# Mutating a nanobody against a bacterial DUF370 domain-containing protein

Target, the DUF370 domain-containing protein: MNKQNRQNISYSMISVGFKNMVARNRIVAVISPHSRPVRILINEAKNGNKLVDATLGKKTKSVVVMDSDHVVLSSNTVDTITQRIQDSNFDDE

Starting nanobody, numbered sequentially along its chain: QVQLQESGGGLVQAGGSLRLSCAASGSDFLILTAGWYRQAPGKEREFVAGITLVGITRYADSVKGRFTISRDNAKNTVYLQMNSLKPEDTAVYYCAVRVFYLSSRSGDETSAYNYWGQGTQVTVSS

Predicted complex (target, then binder):
């Protein structure tokens, strides 16, 4: 089985709400928004111009951390986004 | 603060297998990313494998197909399953993690911290 053919294809994209998408292979973590350390994380990203608000004004239910230190706010739950990551086309590594 | 303990190293014949473990202890933290690095005598430390909290994995070309990184988030433990071992895999293996603390620390304005284990020896004989 030749894995190089799979790497010449565009990265799988994961929906973080509505029509907002992130690259699966760049996701570090999906965490709950319910603590002061997460507020610090969000504020660090905001101050560094790395905060992406994908909630469209709805309640934040998850916080997605990217390998670029971008932080994405989503109105989808942690479980929903995690399931999407686990269901992606590049599931065998 | 987080402390790391590697285990599972030892002596094995070529073609054999070992499973390394890296257990992180402490209170109220998440391991955002974890990885294994190795250093053979007289050589620079090199990346072996990495895994994110969501389970996205990466491998050095020299170990692809033979090694598998995994994690058990309930136990805060990261594993490296090493199959089809070769003498060239002989090295000290180090666990490295990037940790996000879930509880605020007084005066702390940083959300994530990096830690290294002390290493575990893997020796593969021909």
């Amino acid at each position: 089985m030749n894995k190089q053919n799979r790497q010449n294809i565009s990265y799988s994209m994961i929906s973080v709400g509505f029509k907002n998408m992130v690259a699966r292979n760049r996701i570090v973590a999906v965490i709950s928004p319910h603590s002061r350390p997460v507020r610090i994380l969000i504020n660090e990203a905001k101050n560094g111009n790395k905060l992406v608000d994908a909630t469209l004004g709805k309640k934040t239910k998850s916080v997605v951390v990217m390998d670029s230190d971008h932080v994405v706010l989503s109105s989808n739950t942690v479980d929903t986004i995690t399931q999407r990551i686990q269901d992606s086309n590049f599931d065998d590594e | 603060q987080v402390q790391l303990q590697e285990s599972g190293g030892g002596l094995v014949q070529a073609g054999g297998s070992l499973r390394l473990s890296c257990a992180a202890s402490g209170s109220d933290f998440l391991i955002l990313t974890a990885g294994w690095y190795r250093q053979a005598p007289g050589k620079e430390r090199e990346f072996v494998a990495g895994i994110t909290l969501v389970g996205i994995t990466r491998y050095a070309d020299s170990v692809k197909g033979r090694f598998t990184i995994s994690r058990d988030n309930a136990k805060n433990t990261v594993y490296l399953q090493m199959n089809s071992l070769k003498p060239e895999d002989t090295a000290v293996y180090y666990c490295a993690v990037r940790v996000f603390y879930l509880s605020s620390r007084s005066g702390d304005e940083t959300s994530a911290y990096n830690y290294w284990g002390q290493g575990t020896q893997v020796t593969v004989s021909s």

All structures and binding outcomes below are computed predictions, not measurements.

Variant 1. L53V shortens a CDR2 residue that packs against target A29 and forms a backbone hydrogen bond with target V28. The prediction flags a loss of affinity, and the starting design remains the running best. The variant has no reliable modelled pose. Valine branches right beside the backbone, which may disturb the main-chain pairing with the target's strand.

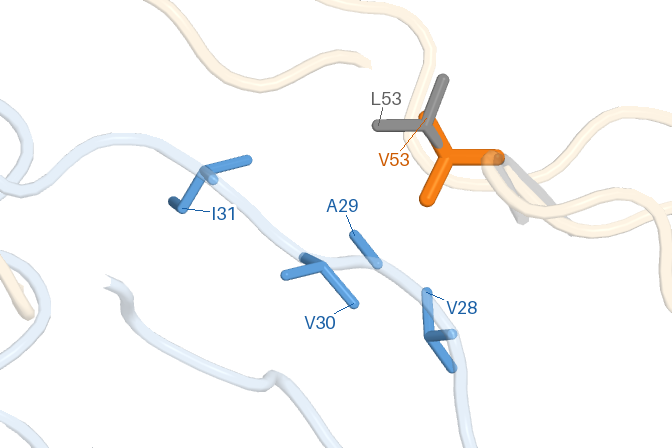
L53V near target V28, A29, V30 and I31, with the old side chain in gray, the new one in orange and target residues in blue. In every panel, a dashed line is a polar contact in that particular model; the text counts only contacts that most of the models share.

Variant 2. A112G removes the methyl group from a CDR3 residue that has no steady contact with the target. Computationally, this binder compares unfavorably with the running best and is set aside. It cannot be placed with confidence. Contacts do not explain the loss, though glycine may make the loop too flexible.

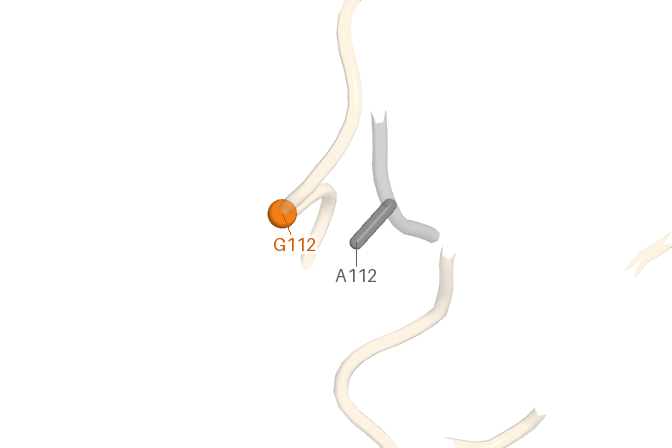
A112G, with no target residue close enough to be drawn.

Variant 3. T33I+I56R+S103G+S111G touches all three CDRs. Binder T33 rests on target V28, and I56 on target R24 and N25. Binder S103 grazes target P37, while S111 lies against target L41 and hydrogen-bonds to target E44. Compared with the running best, the variant shows a predicted loss of affinity and is dropped. Its pose is uncertain. Removing the S111 hydroxyl could matter, but the four effects cannot be separated.

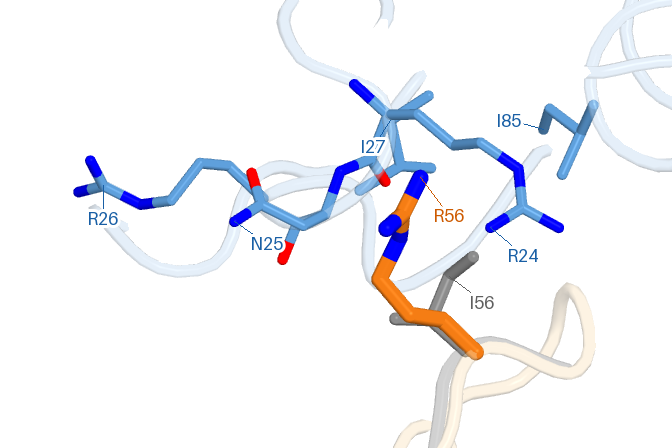
I56R, with target R24, N25, R26, I27 and I85.

Variant 4. L30I+T52I+V54T+I56S falls mostly in CDR2. Binder L30 brushes target I31, and T52 hydrogen-bonds to the backbone of target I27 and packs on target V28. Binder V54 pairs with the backbone of target V28 and packs on target I27, V28, A29 and I85, while I56 meets target R24 and N25. In predicted binding, this is a step backward, and the running best stands. No dependable pose emerges. The set removes a hydroxyl at 52 and adds one in the nonpolar surroundings of 54, and either might be costly.

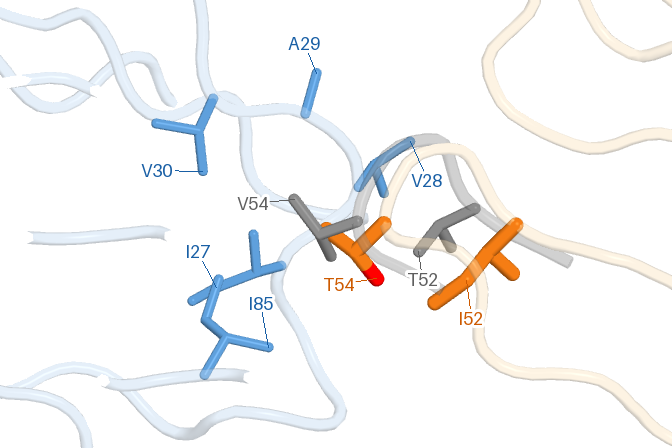
V54T and T52I, with target I27, V28, A29, V30 and I85.

Variant 5. L53H replaces the leucine that packs on target A29 and pairs with the backbone of target V28. The prediction flags a gain in affinity, and this variant becomes the running best. Binder H53 keeps both interactions, so the contacts alone do not explain the gain. Histidine, like leucine and unlike valine, branches away from the backbone, and its flat, polar ring may suit this spot better.

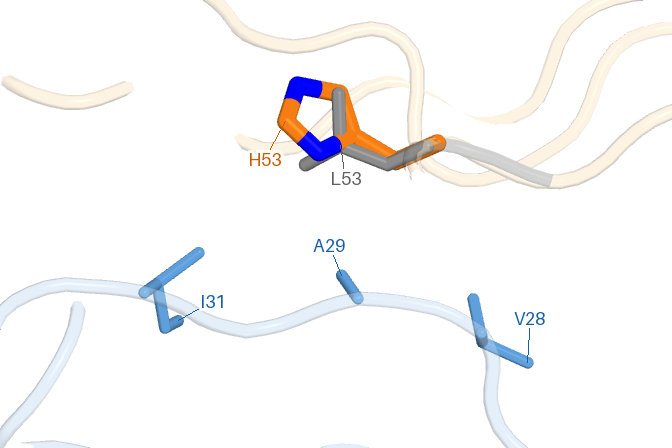
L53H, with target V28, A29 and I31.

Variant 6. I56R, now on its own, replaces the isoleucine lying against target R24 and N25. Computationally, the binder compares very unfavorably with the running best, and I56 stays. The model finds no convincing pose. A plausible cause is that a long, positively charged side chain replaces a compact nonpolar one beside the target's own positive R24.

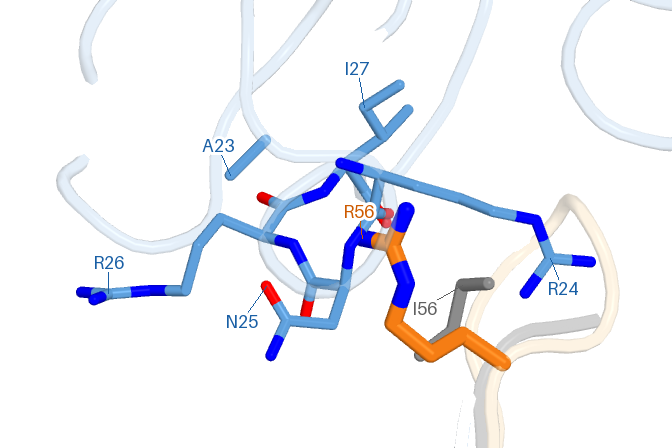
I56R, with target A23, R24, N25, R26 and I27.

Variant 7. Y101L exchanges a CDR3 tyrosine that only skims target P37. Relative to the running best, the binder shows a predicted loss of affinity, so the mutation is not kept. Its placement is unresolved. So faint a contact explains little, but the tyrosine may support the loop in its present shape.

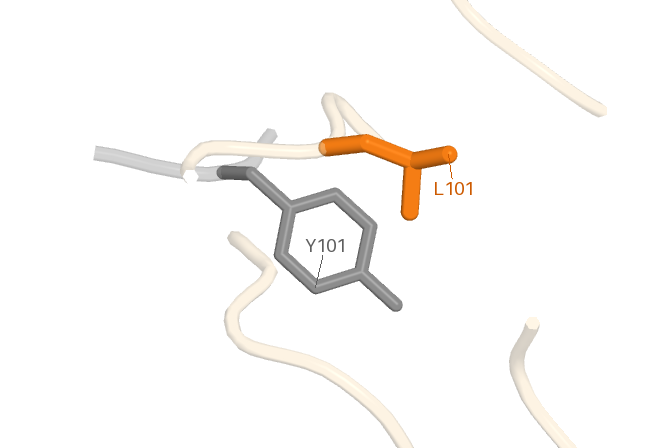
Y101L, with no target residue near enough to appear.

Variant 8. L32I swaps one isomer for another at a CDR1 position in light contact with target V28 and A29. For predicted binding, this is a large step backward, and L32 is retained. No reliable pose results. Size and hydrophobicity hardly change, which points to shape: a branch next to the backbone may crowd the loop.

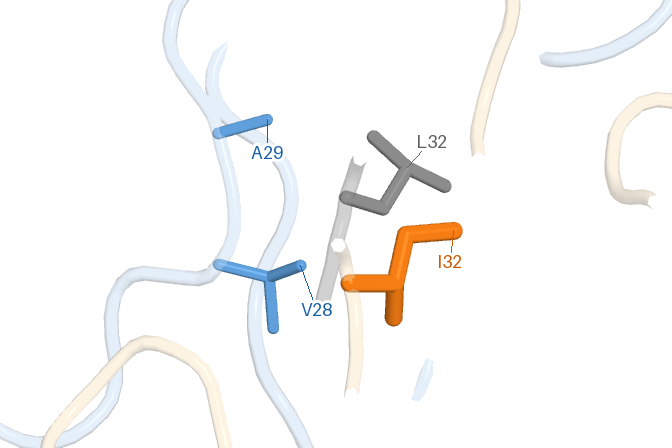
L32I, with target V28 and A29.

Variant 9. L30I+H53R+Y101L+S111G again spans the three CDRs. Binder L30 now packs on target I31, H53 meets target V28 and A29, Y101 grazes target P37, and S111 engages target L41 and E44. The prediction flags a large loss of affinity, leaving the running best unchanged. The complex is too uncertain to read. The set gives up the helpful H53 and includes a mutation that was unfavorable alone, but no single cause is isolated.

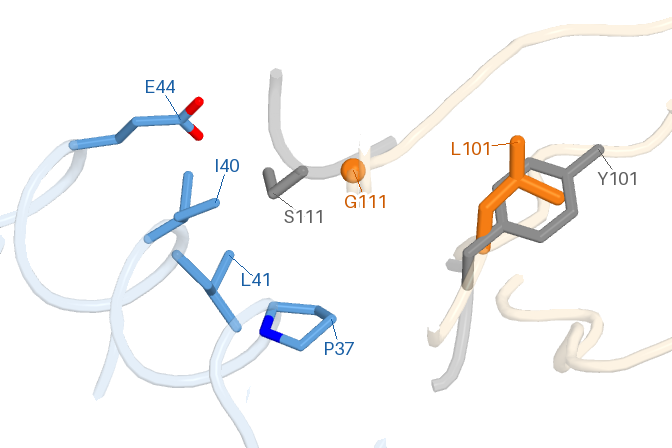
S111G and Y101L, with target P37, I40, L41 and E44.

Variant 10. T52Y puts an aromatic ring in place of the threonine that packs on target V28 and hydrogen-bonds to the backbone of target I27. Computationally, the binder compares very favorably with the running best and replaces it, carrying L53H+T52Y. Binder Y52 packs on target I27, V28 and D67 and hydrogen-bonds to that aspartate. Elsewhere, binder L32 settles onto target V28 and binder E109 forms a salt bridge with target R36, while binder V54 leaves target I85. The ring probably covers the nonpolar patch more fully than threonine can, and its hydroxyl reaches a new polar partner.

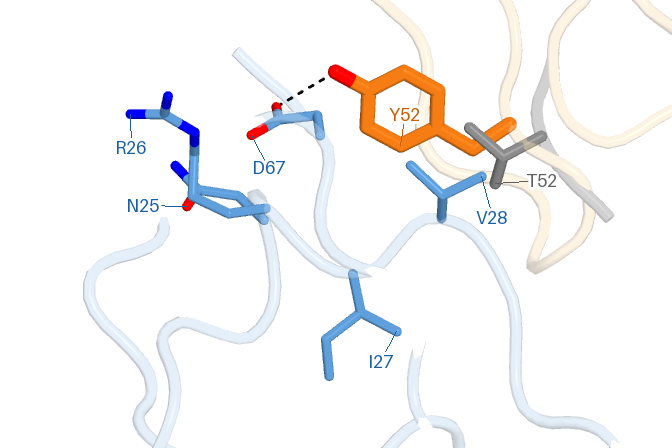
T52Y, with target N25, R26, I27, V28 and D67.

Variant 11. I56R returns in this new background, where the isoleucine touches target R24, N25 and D92. Against the running best, the binder shows a predicted loss of affinity, and I56 again stays. Binder R56 packs on target N25 and hydrogen-bonds to its backbone, but makes no contact with target R24 or D92. Binder R58 loses its own bond to that backbone, and the contacts of binder L32 with target V28 and binder E109 with target R36 also vanish. The new hydrogen bond seems to replace an existing one while costing contacts elsewhere.

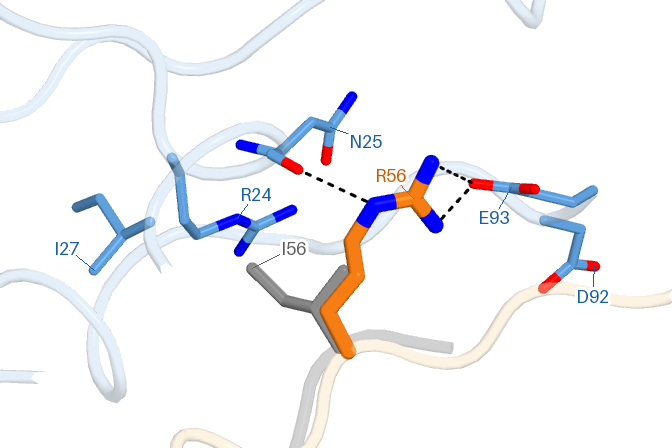
I56R, with target R24, N25, I27, D92 and E93.

Variant 12. G55K+I56S+Y59K+S111K introduces three lysines. Binder G55 and Y59 have no steady target contacts, I56 packs on target R24, N25 and D92, and S111 packs on target I40 and L41 and hydrogen-bonds to target E44. In predicted binding, the set is a large step backward and is discarded. The model cannot settle on a pose. Lost packing, added positive charge and the removal of a glycine that may help CDR2 turn are all possible causes.

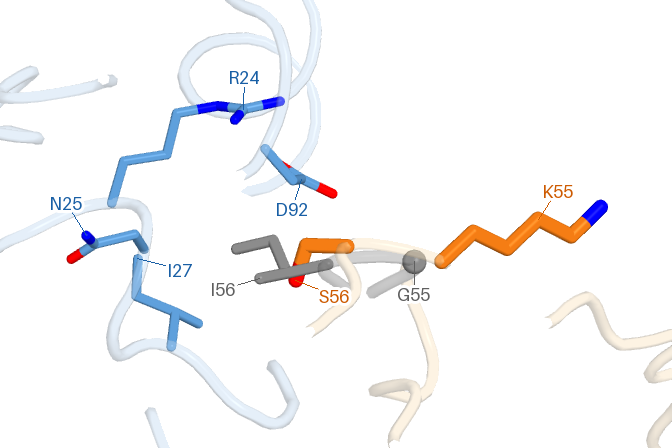
I56S and G55K, with target R24, N25, I27 and D92.

Variant 13. L30I+F100R+Y101L+S104G mainly rewrites CDR3. Binder F100 packs on target I31, P37, V38 and L41, and S104 on target R36, while L30 and Y101 only brush target I31 and P37, respectively. The prediction flags a gain in affinity, and all four mutations join the running best.

The pose shifts. Binder L101 now packs on target L41, E44, A45, D69 and V71, whereas R100 just reaches target L41 and E44, and G104 grazes target D69. The backbones of binder L102 and S103 hydrogen-bond to target D69, binder I30 packs on target P37, and binder L32 moves from target V28 to L41. Binder T33 loses target V28, and binder R58 loses its bond to target N25. Leucine at 101 appears to take over from F100 as the loop's hydrophobic anchor. Since Y101L was unfavorable alone in an earlier background, the credit belongs to the combination.

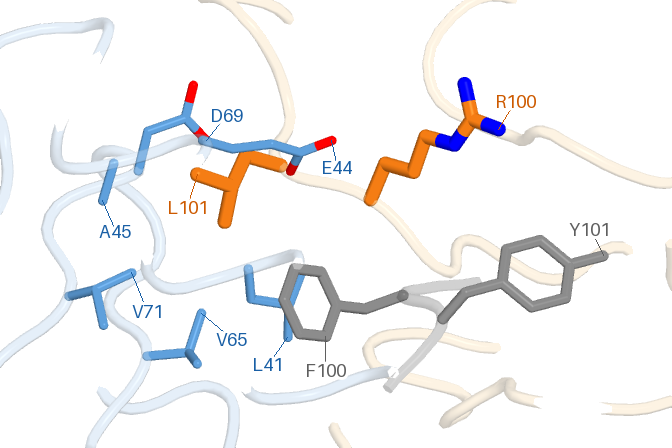
Y101L and F100R, with target L41, E44, A45, V65, D69 and V71.

Variant 14. F29L replaces a CDR1 phenylalanine in marginal contact with target P37. Computationally, the binder compares very unfavorably with the running best, so F29 remains. No trustworthy pose is found. That contact cannot account for so large a loss, and the ring may instead hold CDR1 in shape.

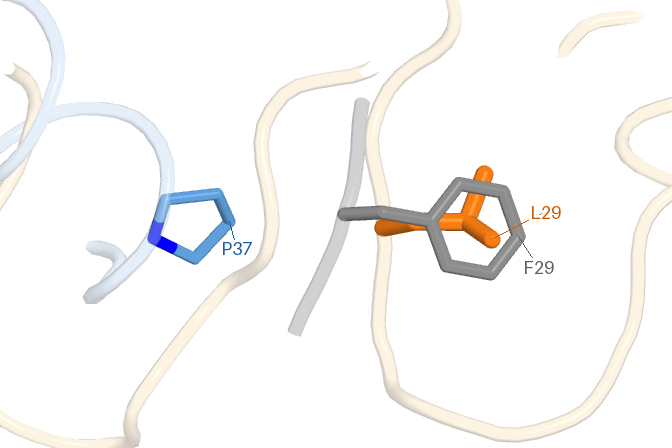
F29L, with target P37.

Variant 15. Y52T+H53R+R100N+S103G alters CDR2 and CDR3 together. Binder Y52 now packs on target I27 and V28 without its bond to target D67, and H53 meets target V28 and A29. Binder R100 skims target L41 and E44, and the backbone of S103 bonds to target D69. Compared with the running best, the variant shows a large predicted loss of affinity and is rejected. Its pose is undetermined. Giving up both Y52 and H53, each beneficial when introduced alone, is a likely contributor.

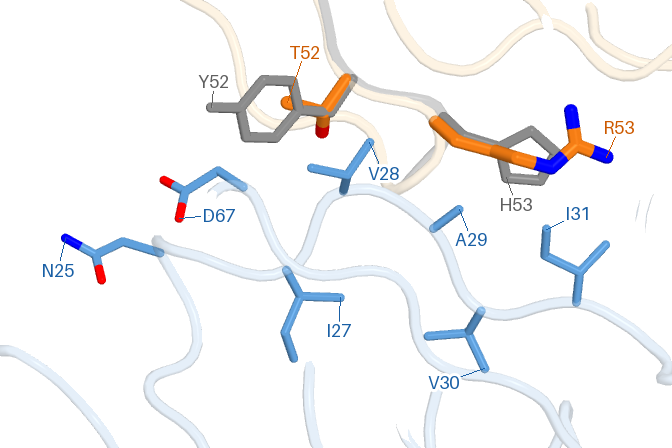
Y52T and H53R, with target N25, I27, V28, A29, V30, I31 and D67.

Variant 16. L32V shortens the leucine that now packs on target L41. For predicted binding, this is a large step backward, and the leucine stays. The variant cannot be placed reliably. Valine has less reach, and like the isoleucine of variant 8 it branches beside the backbone, a shape this position seems to tolerate poorly.

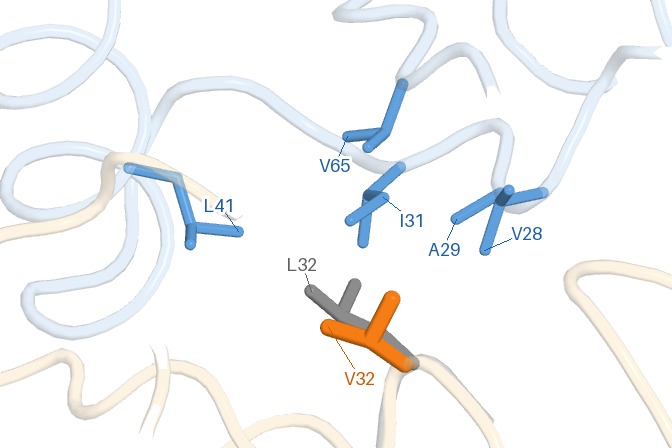
L32V, with target V28, A29, I31, L41 and V65.

Variant 17. Y52F+H53L+L101A+S103D changes four contact residues. Binder Y52 and H53 cover target I27, V28 and A29, L101 packs on target L41, E44, A45, D69 and V71, and the backbone of S103 bonds to target D69. The prediction flags a large loss of affinity, and the running best is kept. No clear pose remains. Alanine removes most of the anchor at 101, and aspartate at 103 may repel target D69, although neither effect is isolated.

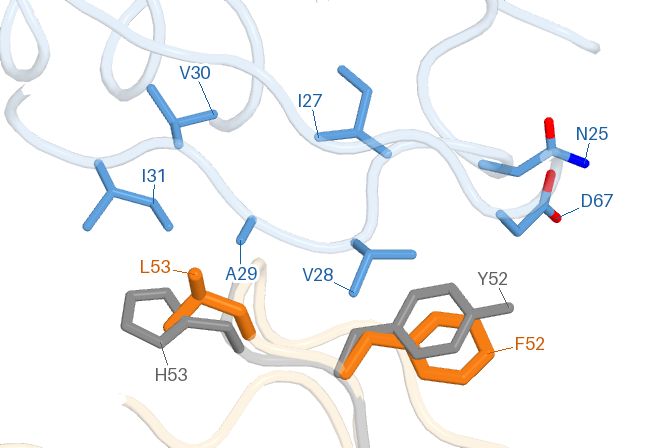
Y52F and H53L, with target N25, I27, V28, A29, V30, I31 and D67.

The best design overall is variant 13, which carries L30I+T52Y+L53H+F100R+Y101L+S104G. It has a confidently modelled interface and is predicted to bind far better than the starting nanobody.

Its sequence: QVQLQESGGGLVQAGGSLRLSCAASGSDFIILTAGWYRQAPGKEREFVAGIYHVGITRYADSVKGRFTISRDNAKNTVYLQMNSLKPEDTAVYYCAVRVRLLSGRSGDETSAYNYWGQGTQVTVSS

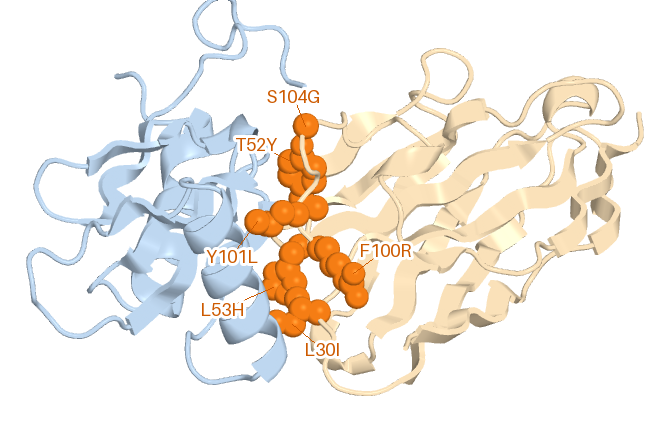
The final complex, with the target in pale blue, the binder in pale orange and the side chains that differ from the start as orange spheres.

The predictions favor a binder that holds two regions of this target. At target I27 to A29, CDR2 pairs its backbone with V28 through positions 53 and 54. The preferred side chains are a large aromatic tyrosine at 52 and histidine at 53, alongside the original nonpolar V54 and an isoleucine at 56 resting on target N25.

At the second region, binder L101 supplies a hydrophobic side chain to target L41, A45 and V71, in the pose reached together with I30, R100 and G104. The backbone at binder 102 and 103 bonds to target D69. CDR1 adds L32 against target L41, I30 against target P37, and a salt bridge from D28 to target R36.

The predictions disfavor arginine at binder position 56, valine at 53, and isoleucine or valine at 32. They also disfavor trimming binder F29 or, as tested in the starting design, A112, even though these residues make little or no contact with the target.